Q: The target is a response regulator from Arcticibacter: MREIILVDDEPLINKIHSMLLKSANTALQLSIFNDPTLGLIYVKSAPENKLVLLDINMPVMNAWDFLDNLEESSISIDVVILSSSINPEDITRAGTYKNIKGFLNKPLNKANIMWLINESGLVTELPSLGA

The starting binder is a nanobody, with both chains numbered sequentially: QVKLQESGGGLVQPGGSLRLSCASSVPLYILESMGWYRQAPGKQRELVAGISRDGDTNYADSVKGRFTISRDDAKNTVFLQMNSLTTEDTAVYYCNAILLPGNGVLLYWGQGTQVTVSS

This is the structural model for those sequences.
Amino acid sequence: MREIILVDDEPLINKIHSMLLKSANTALQLSIFNDPTLGLIYVKSAPENKLVLLDINMPVMNAWDFLDNLEESSISIDVVILSSSINPEDITRAGTYKNIKGFLNKPLNKANIMWLINESGLVTELPSLGA
Amino acid sequence: QVKLQESGGGLVQPGGSLRLSCASSVPLYILESMGWYRQAPGKQRELVAGISRDGDTNYADSVKGRFTISRDDAKNTVFLQMNSLTTEDTAVYYCNAILLPGNGVLLYWGQGTQVTVSS
């Protein structure tokens, strides 16, 4: 079961998302960082079995700065970017980073929460895709 | 979870051709698009070619006219035909898929396949 790491400089957003995730699965392991620098230190020290929810715009260190640091340090960890607006330029830019698994609009909705739980390794039924 | 597996890479002489394949664990019509990126040593990963669910294609300027992306829905496979290769095309090539799950965008990657263009 993967730990989900919330990195967003807005404490209320982190609080809301943590409550939604926990209510969907009370066993989910979460870590919350309002300071992206501290979040970065944490993930670099123990990157295994983690999923980072990373706000795209943060004043001291934005998501791209965070991801650049991970790549420079050869850290392999799954990242999902959170944004109020998802645009084509950001999607194209995300393709230049191996670590990015997707973008989700904030605030997260129920479908986003269920998807995140599945990516953390918690079992829920994914849509049947034919096999 | 969408899984992607590349194949078809290798060593080829300048002017030669290679065909890369990317097998998807899911039917292609579920995916918004698939494509190929590449990363040469010391460089950032860059887009090479993409193909949408509707069949629309796009290419990086550096490969237009030489590379062709295509799909075979029956085989859940996307192909990259690479012609007139130069040493500048040497890179690890990564298959990518995009899924749109309502309020988001998900990206999936293969492990990569090495293409080396050398005389």

A: Every structure and change in binding described here is predicted, not measured.

Q: Binder Y108, in the CDR3 loop, grazes target W115. What's the outcome of Y108P?

A: A predicted reduction, with no reliable bound pose. Proline restricts the backbone, which may disturb neighboring L107's backbone hydrogen bond to target K101.

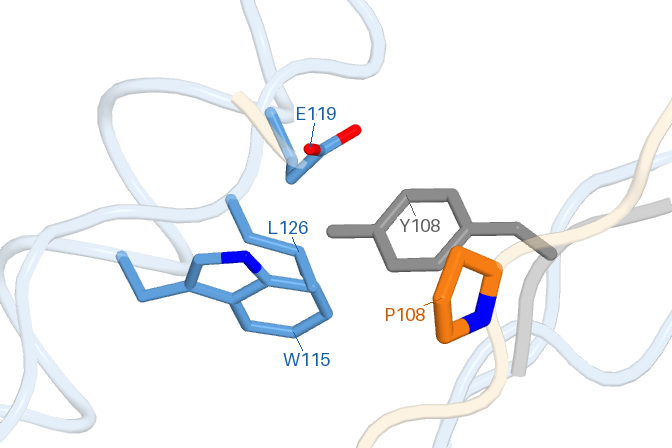
Y108P near target W115, with the old side chain gray, the new one orange and target residues blue. Here and below, any dashes link polar atoms that lie close in one sampled model; a bond that most other predictions lack is treated as absent in the text.

Q: Binder L106 rests on target W115, while L107 touches target A94 and K101. Would L106F with L107S bind better or worse?

A: Worse, in the prediction, and the pose becomes uncertain. Phenylalanine may crowd the site, or serine may give up needed hydrophobic contact.

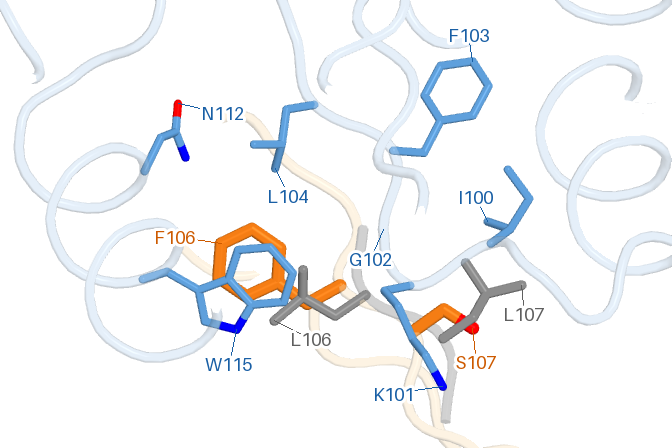
L106F and L107S near target K101 and W115.

Q: In CDR3, I98 brushes target I91, and N103 lies against target N105, with hydrogen bonds that include one between backbones. I98V with N103G: keep, cut or indifferent?

A: Keep; predicted binding improves, making this the baseline. The pose shifts, V98 has no lasting contact, and G103 retains only the backbone bond. Glycine's flexibility may help the loop settle, but neither swap is isolated.

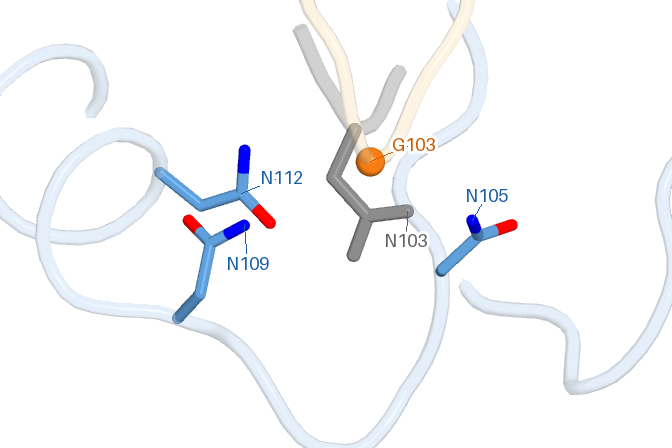
N103G beside target N105.

Q: Back to binder L107, against target A94 and K101. Would L107I bind less well than the baseline?

A: Yes, far less well by prediction, with no dependable pose. Isoleucine is equally large but branches nearer the backbone, so shape probably matters here as well as hydrophobicity.

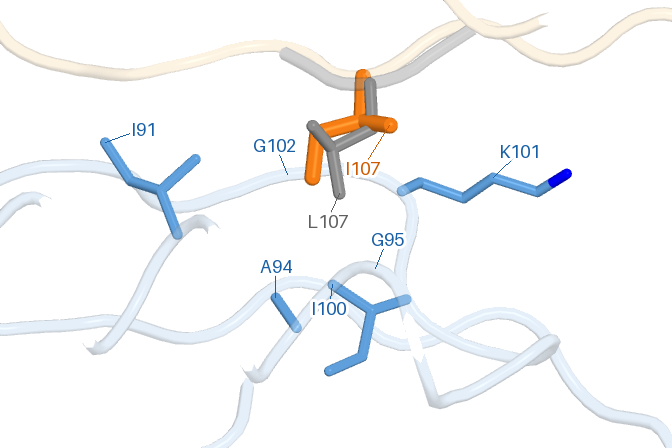
L107I near target A94 and K101.

Q: Binder G104 lightly touches target I86, F103, L104 and N105. How does G104T rate?

A: Harmful, the prediction says. Threonine meets target L104 and hydrogen-bonds to target N112, but binder G103 loses its backbone pairing with target N105. The added side chain may pull the loop out of line.

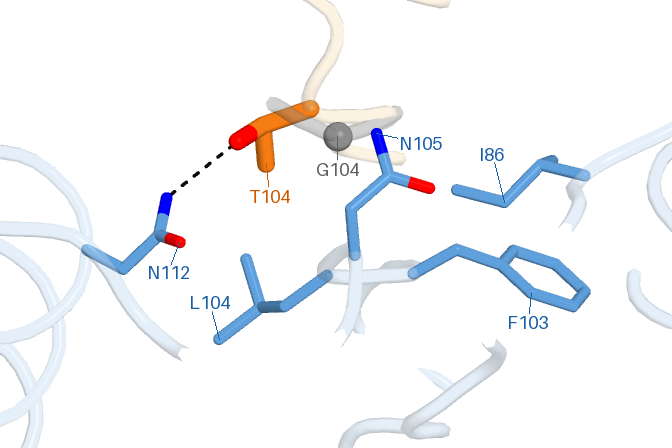
G104T among target L104, N105 and N112.

Q: Binder G103 pairs with target N105, G104 skims the adjoining surface, and L106 contacts target W115. What comes of G103L, G104V and L106S together?

A: A drop in predicted binding. L103 keeps the pairing and V104 reaches target L104 and W115, but S106 hardly touches W115. The lost leucine contact or a stiffer loop could outweigh the gains.

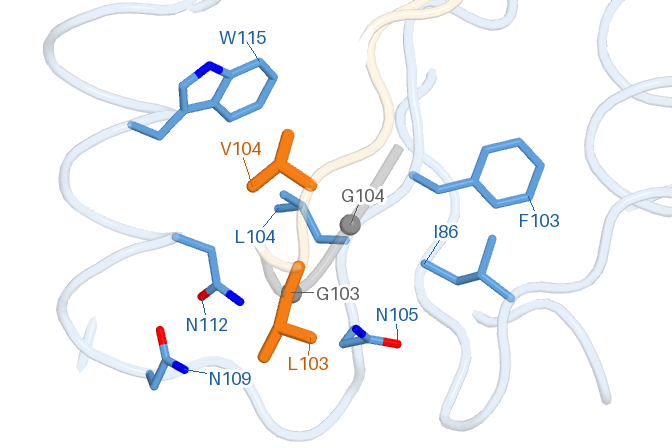
G103L and G104V near target L104, N105 and W115.

Q: Binder G102 grazes target N109 and N112, and L106 lies on target W115. Is G102M with L106N better or worse?

A: Predicted to be far worse, with no trustworthy pose. Polar asparagine probably covers the tryptophan poorly, though methionine's bulk could also be responsible.

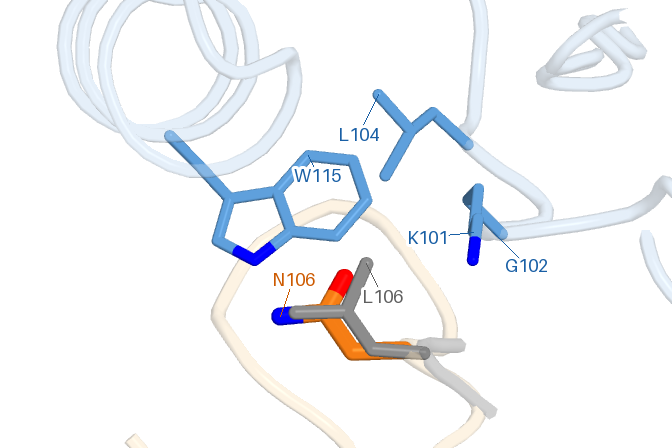
L106N beside target W115.

Q: Binder G103 has its backbone bond to target N105. What's your call on G103E?

A: Cut; computed binding worsens and the pose is unresolved. Glutamate adds bulk and charge and restricts the backbone, any of which might disrupt that pairing.

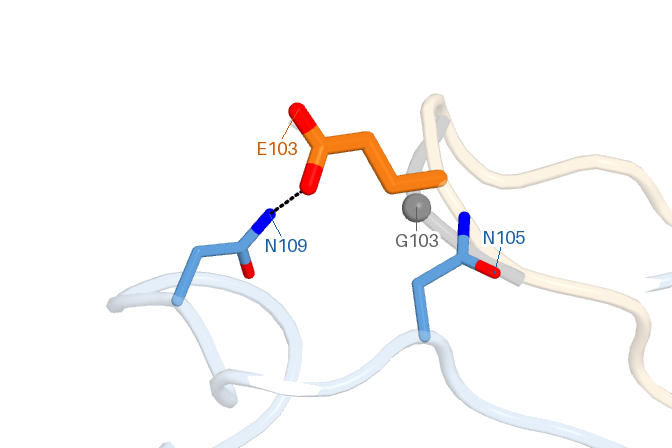
G103E near target N105 and N109.

Q: Binder P101, in CDR3, has no steady target contact. Would P101F bind less well?

A: No, it is predicted to bind far better and becomes the baseline. F101 settles against target A111 and W115, probably burying hydrophobic surface that proline cannot reach. Losing proline may also free the loop: binder G102's backbone now bonds to target N109, while G103 bonds to target N105 in a different way. Binder Y37 gains a bond to target T92's backbone, and L107 leaves target A94.

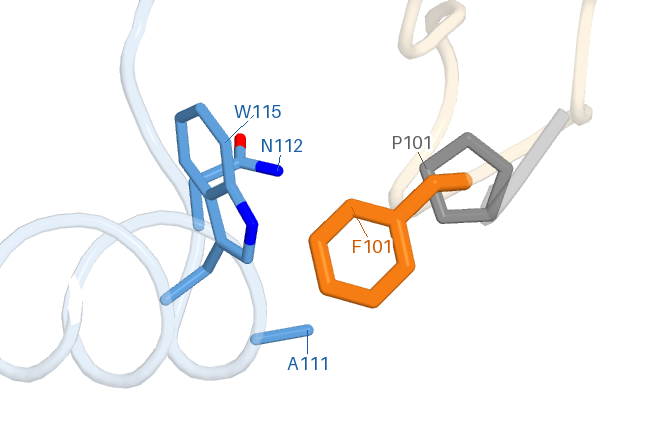
P101F beside target A111 and W115.

Q: Binder E32, in CDR1, makes no lasting contact, and G102's backbone bonds to target N109 and N112. How do E32Q and G102S rate?

A: Most likely neutral in predicted binding, so the baseline stays. Q32 remains off the target, and S102 adds a hydrogen bond to target N109. That bond may merely replace one with water.

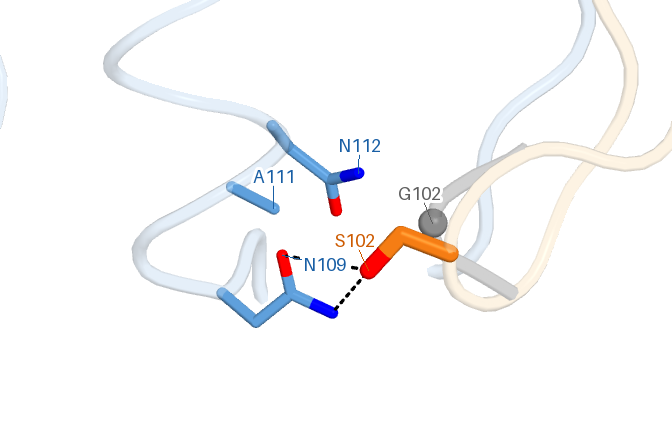
G102S near target N109 and N112.

Q: Neither N58 in CDR2 nor L100 in CDR3 steadily touches the target. What's the outcome of N58R and L100F, with G102S again beside target N109?

A: No meaningful predicted shift. R58 hydrogen-bonds to target T92, F100 finds no partner, and S102 adds the same bond as before. These polar contacts appear to bring little net benefit.

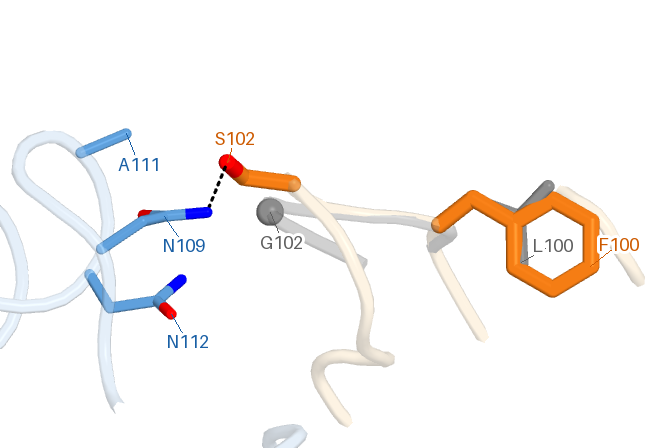
G102S and L100F, shown with target N109, A111 and N112.

Q: Would G102S alone, where glycine's backbone bonds to target N109 and N112, be better or worse?

A: Neither; it is predicted to be about the same. Serine bonds to target N109 and keeps the backbone bond to N112. A small polar side chain seems tolerated without being needed.

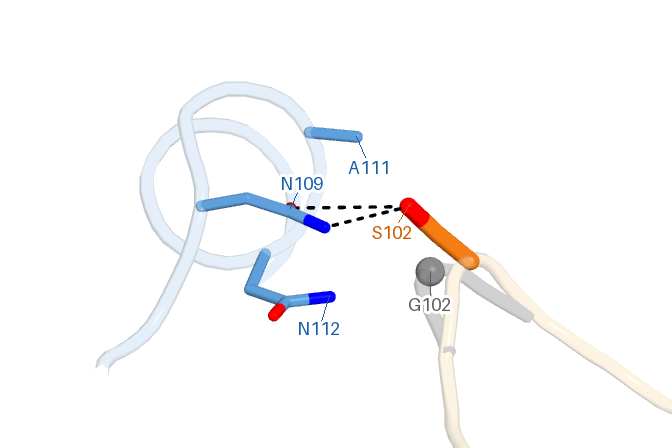
G102S alone, facing target N109 and N112.

Q: Binder I30, in CDR1, lacks steady contact, as does N58. Combine I30S and N58R with G102S, next to target N109: keep, cut or indifferent?

A: Keep; modelled binding improves, and all three enter the baseline. S102 bonds to target N109 and N112, and G103 regains its backbone pairing with target N105, but that pairing also returns in neutral variants. Neither S30 nor R58 holds a target contact. The contacts don't explain the gain, and I30S is never seen alone.

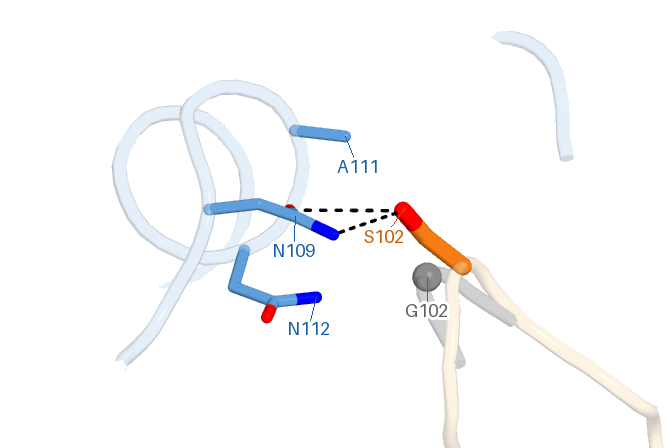
G102S from this combination, with target N109 and N112.

Q: Binder S102 bonds to target N109 and N112, and G103's backbone bonds to target N105. Would S102G with G103S bind less well?

A: Yes, according to the prediction. G102 makes no stable contact, and S103 hydrogen-bonds to target N105 but loses the backbone bonds. Since glycine and serine perform alike at 102 earlier, G103S is the likelier cause, though it isn't isolated.

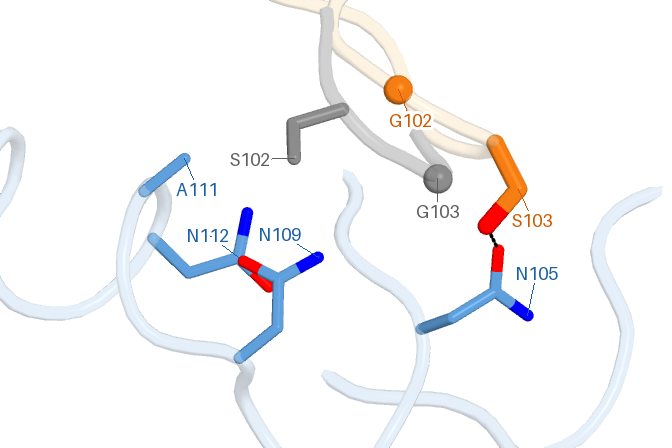
S102G and G103S near target N105, N109 and N112.

Q: Besides S102's bonds to target N109 and N112, binder V105 touches target I91 and F103, and L107 touches target I100. Their backbones pair with target F103 and K101, respectively. How do S102R, V105L and L107T rate?

A: Very harmful by prediction, leaving no credible pose. Threonine branches near the backbone, as isoleucine does at 107, but the larger arginine or leucine could also crowd the interface.

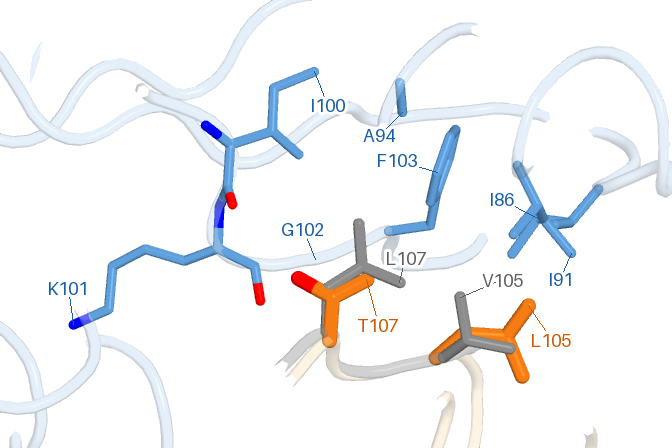
V105L and L107T near target I91, I100, K101 and F103.

Q: Which design is best overall?

A: The one carrying I30S, N58R, I98V, P101F, G102S and N103G. It has a confidently modelled interface and is predicted to bind far better than the start: QVKLQESGGGLVQPGGSLRLSCASSVPLYSLESMGWYRQAPGKQRELVAGISRDGDTRYADSVKGRFTISRDDAKNTVFLQMNSLTTEDTAVYYCNAVLLFSGGVLLYWGQGTQVTVSS

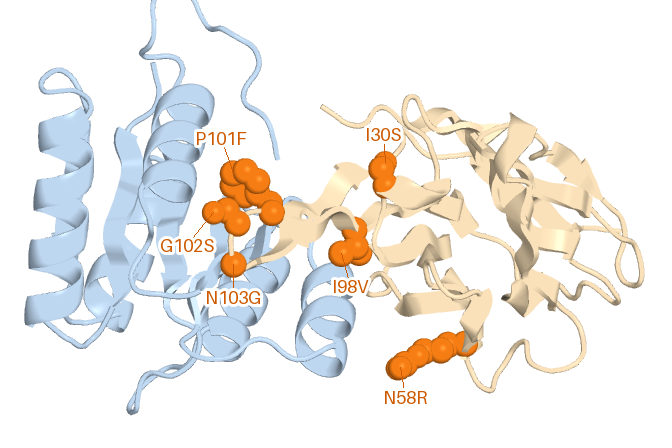
The final complex, with the target pale blue, the binder pale orange and changed side chains as orange spheres.

Q: What does this target want from a binder?

A: The predictions favor a CDR3 that runs along the target's strand, with the backbones of binder G103, V105 and L107 pairing with target N105, F103 and K101. Hydrophobic side chains flank that pairing: valine at 105 against target I91 and F103, leucine at 106 on target W115, and leucine at 107 against target I100. Phenylalanine at 101, covering target A111 and W115, gives the clearest single gain.

They also favor glycine at binder 103 and 104, and glycine or serine at 102 beside target N109 and N112. Framework residues Y37, Q44, R45, L47 and W109 meet the target helix at T92, G95 and T96, though no swap tests them.

The swaps to avoid are proline at binder 108, branching near the backbone at 107, and glutamate at 103 or threonine at 104. Polar residues at 106 and long ones at 102 also look unfavorable, but appear only in combinations. An extra hydrogen bond is not enough by itself to improve predicted binding.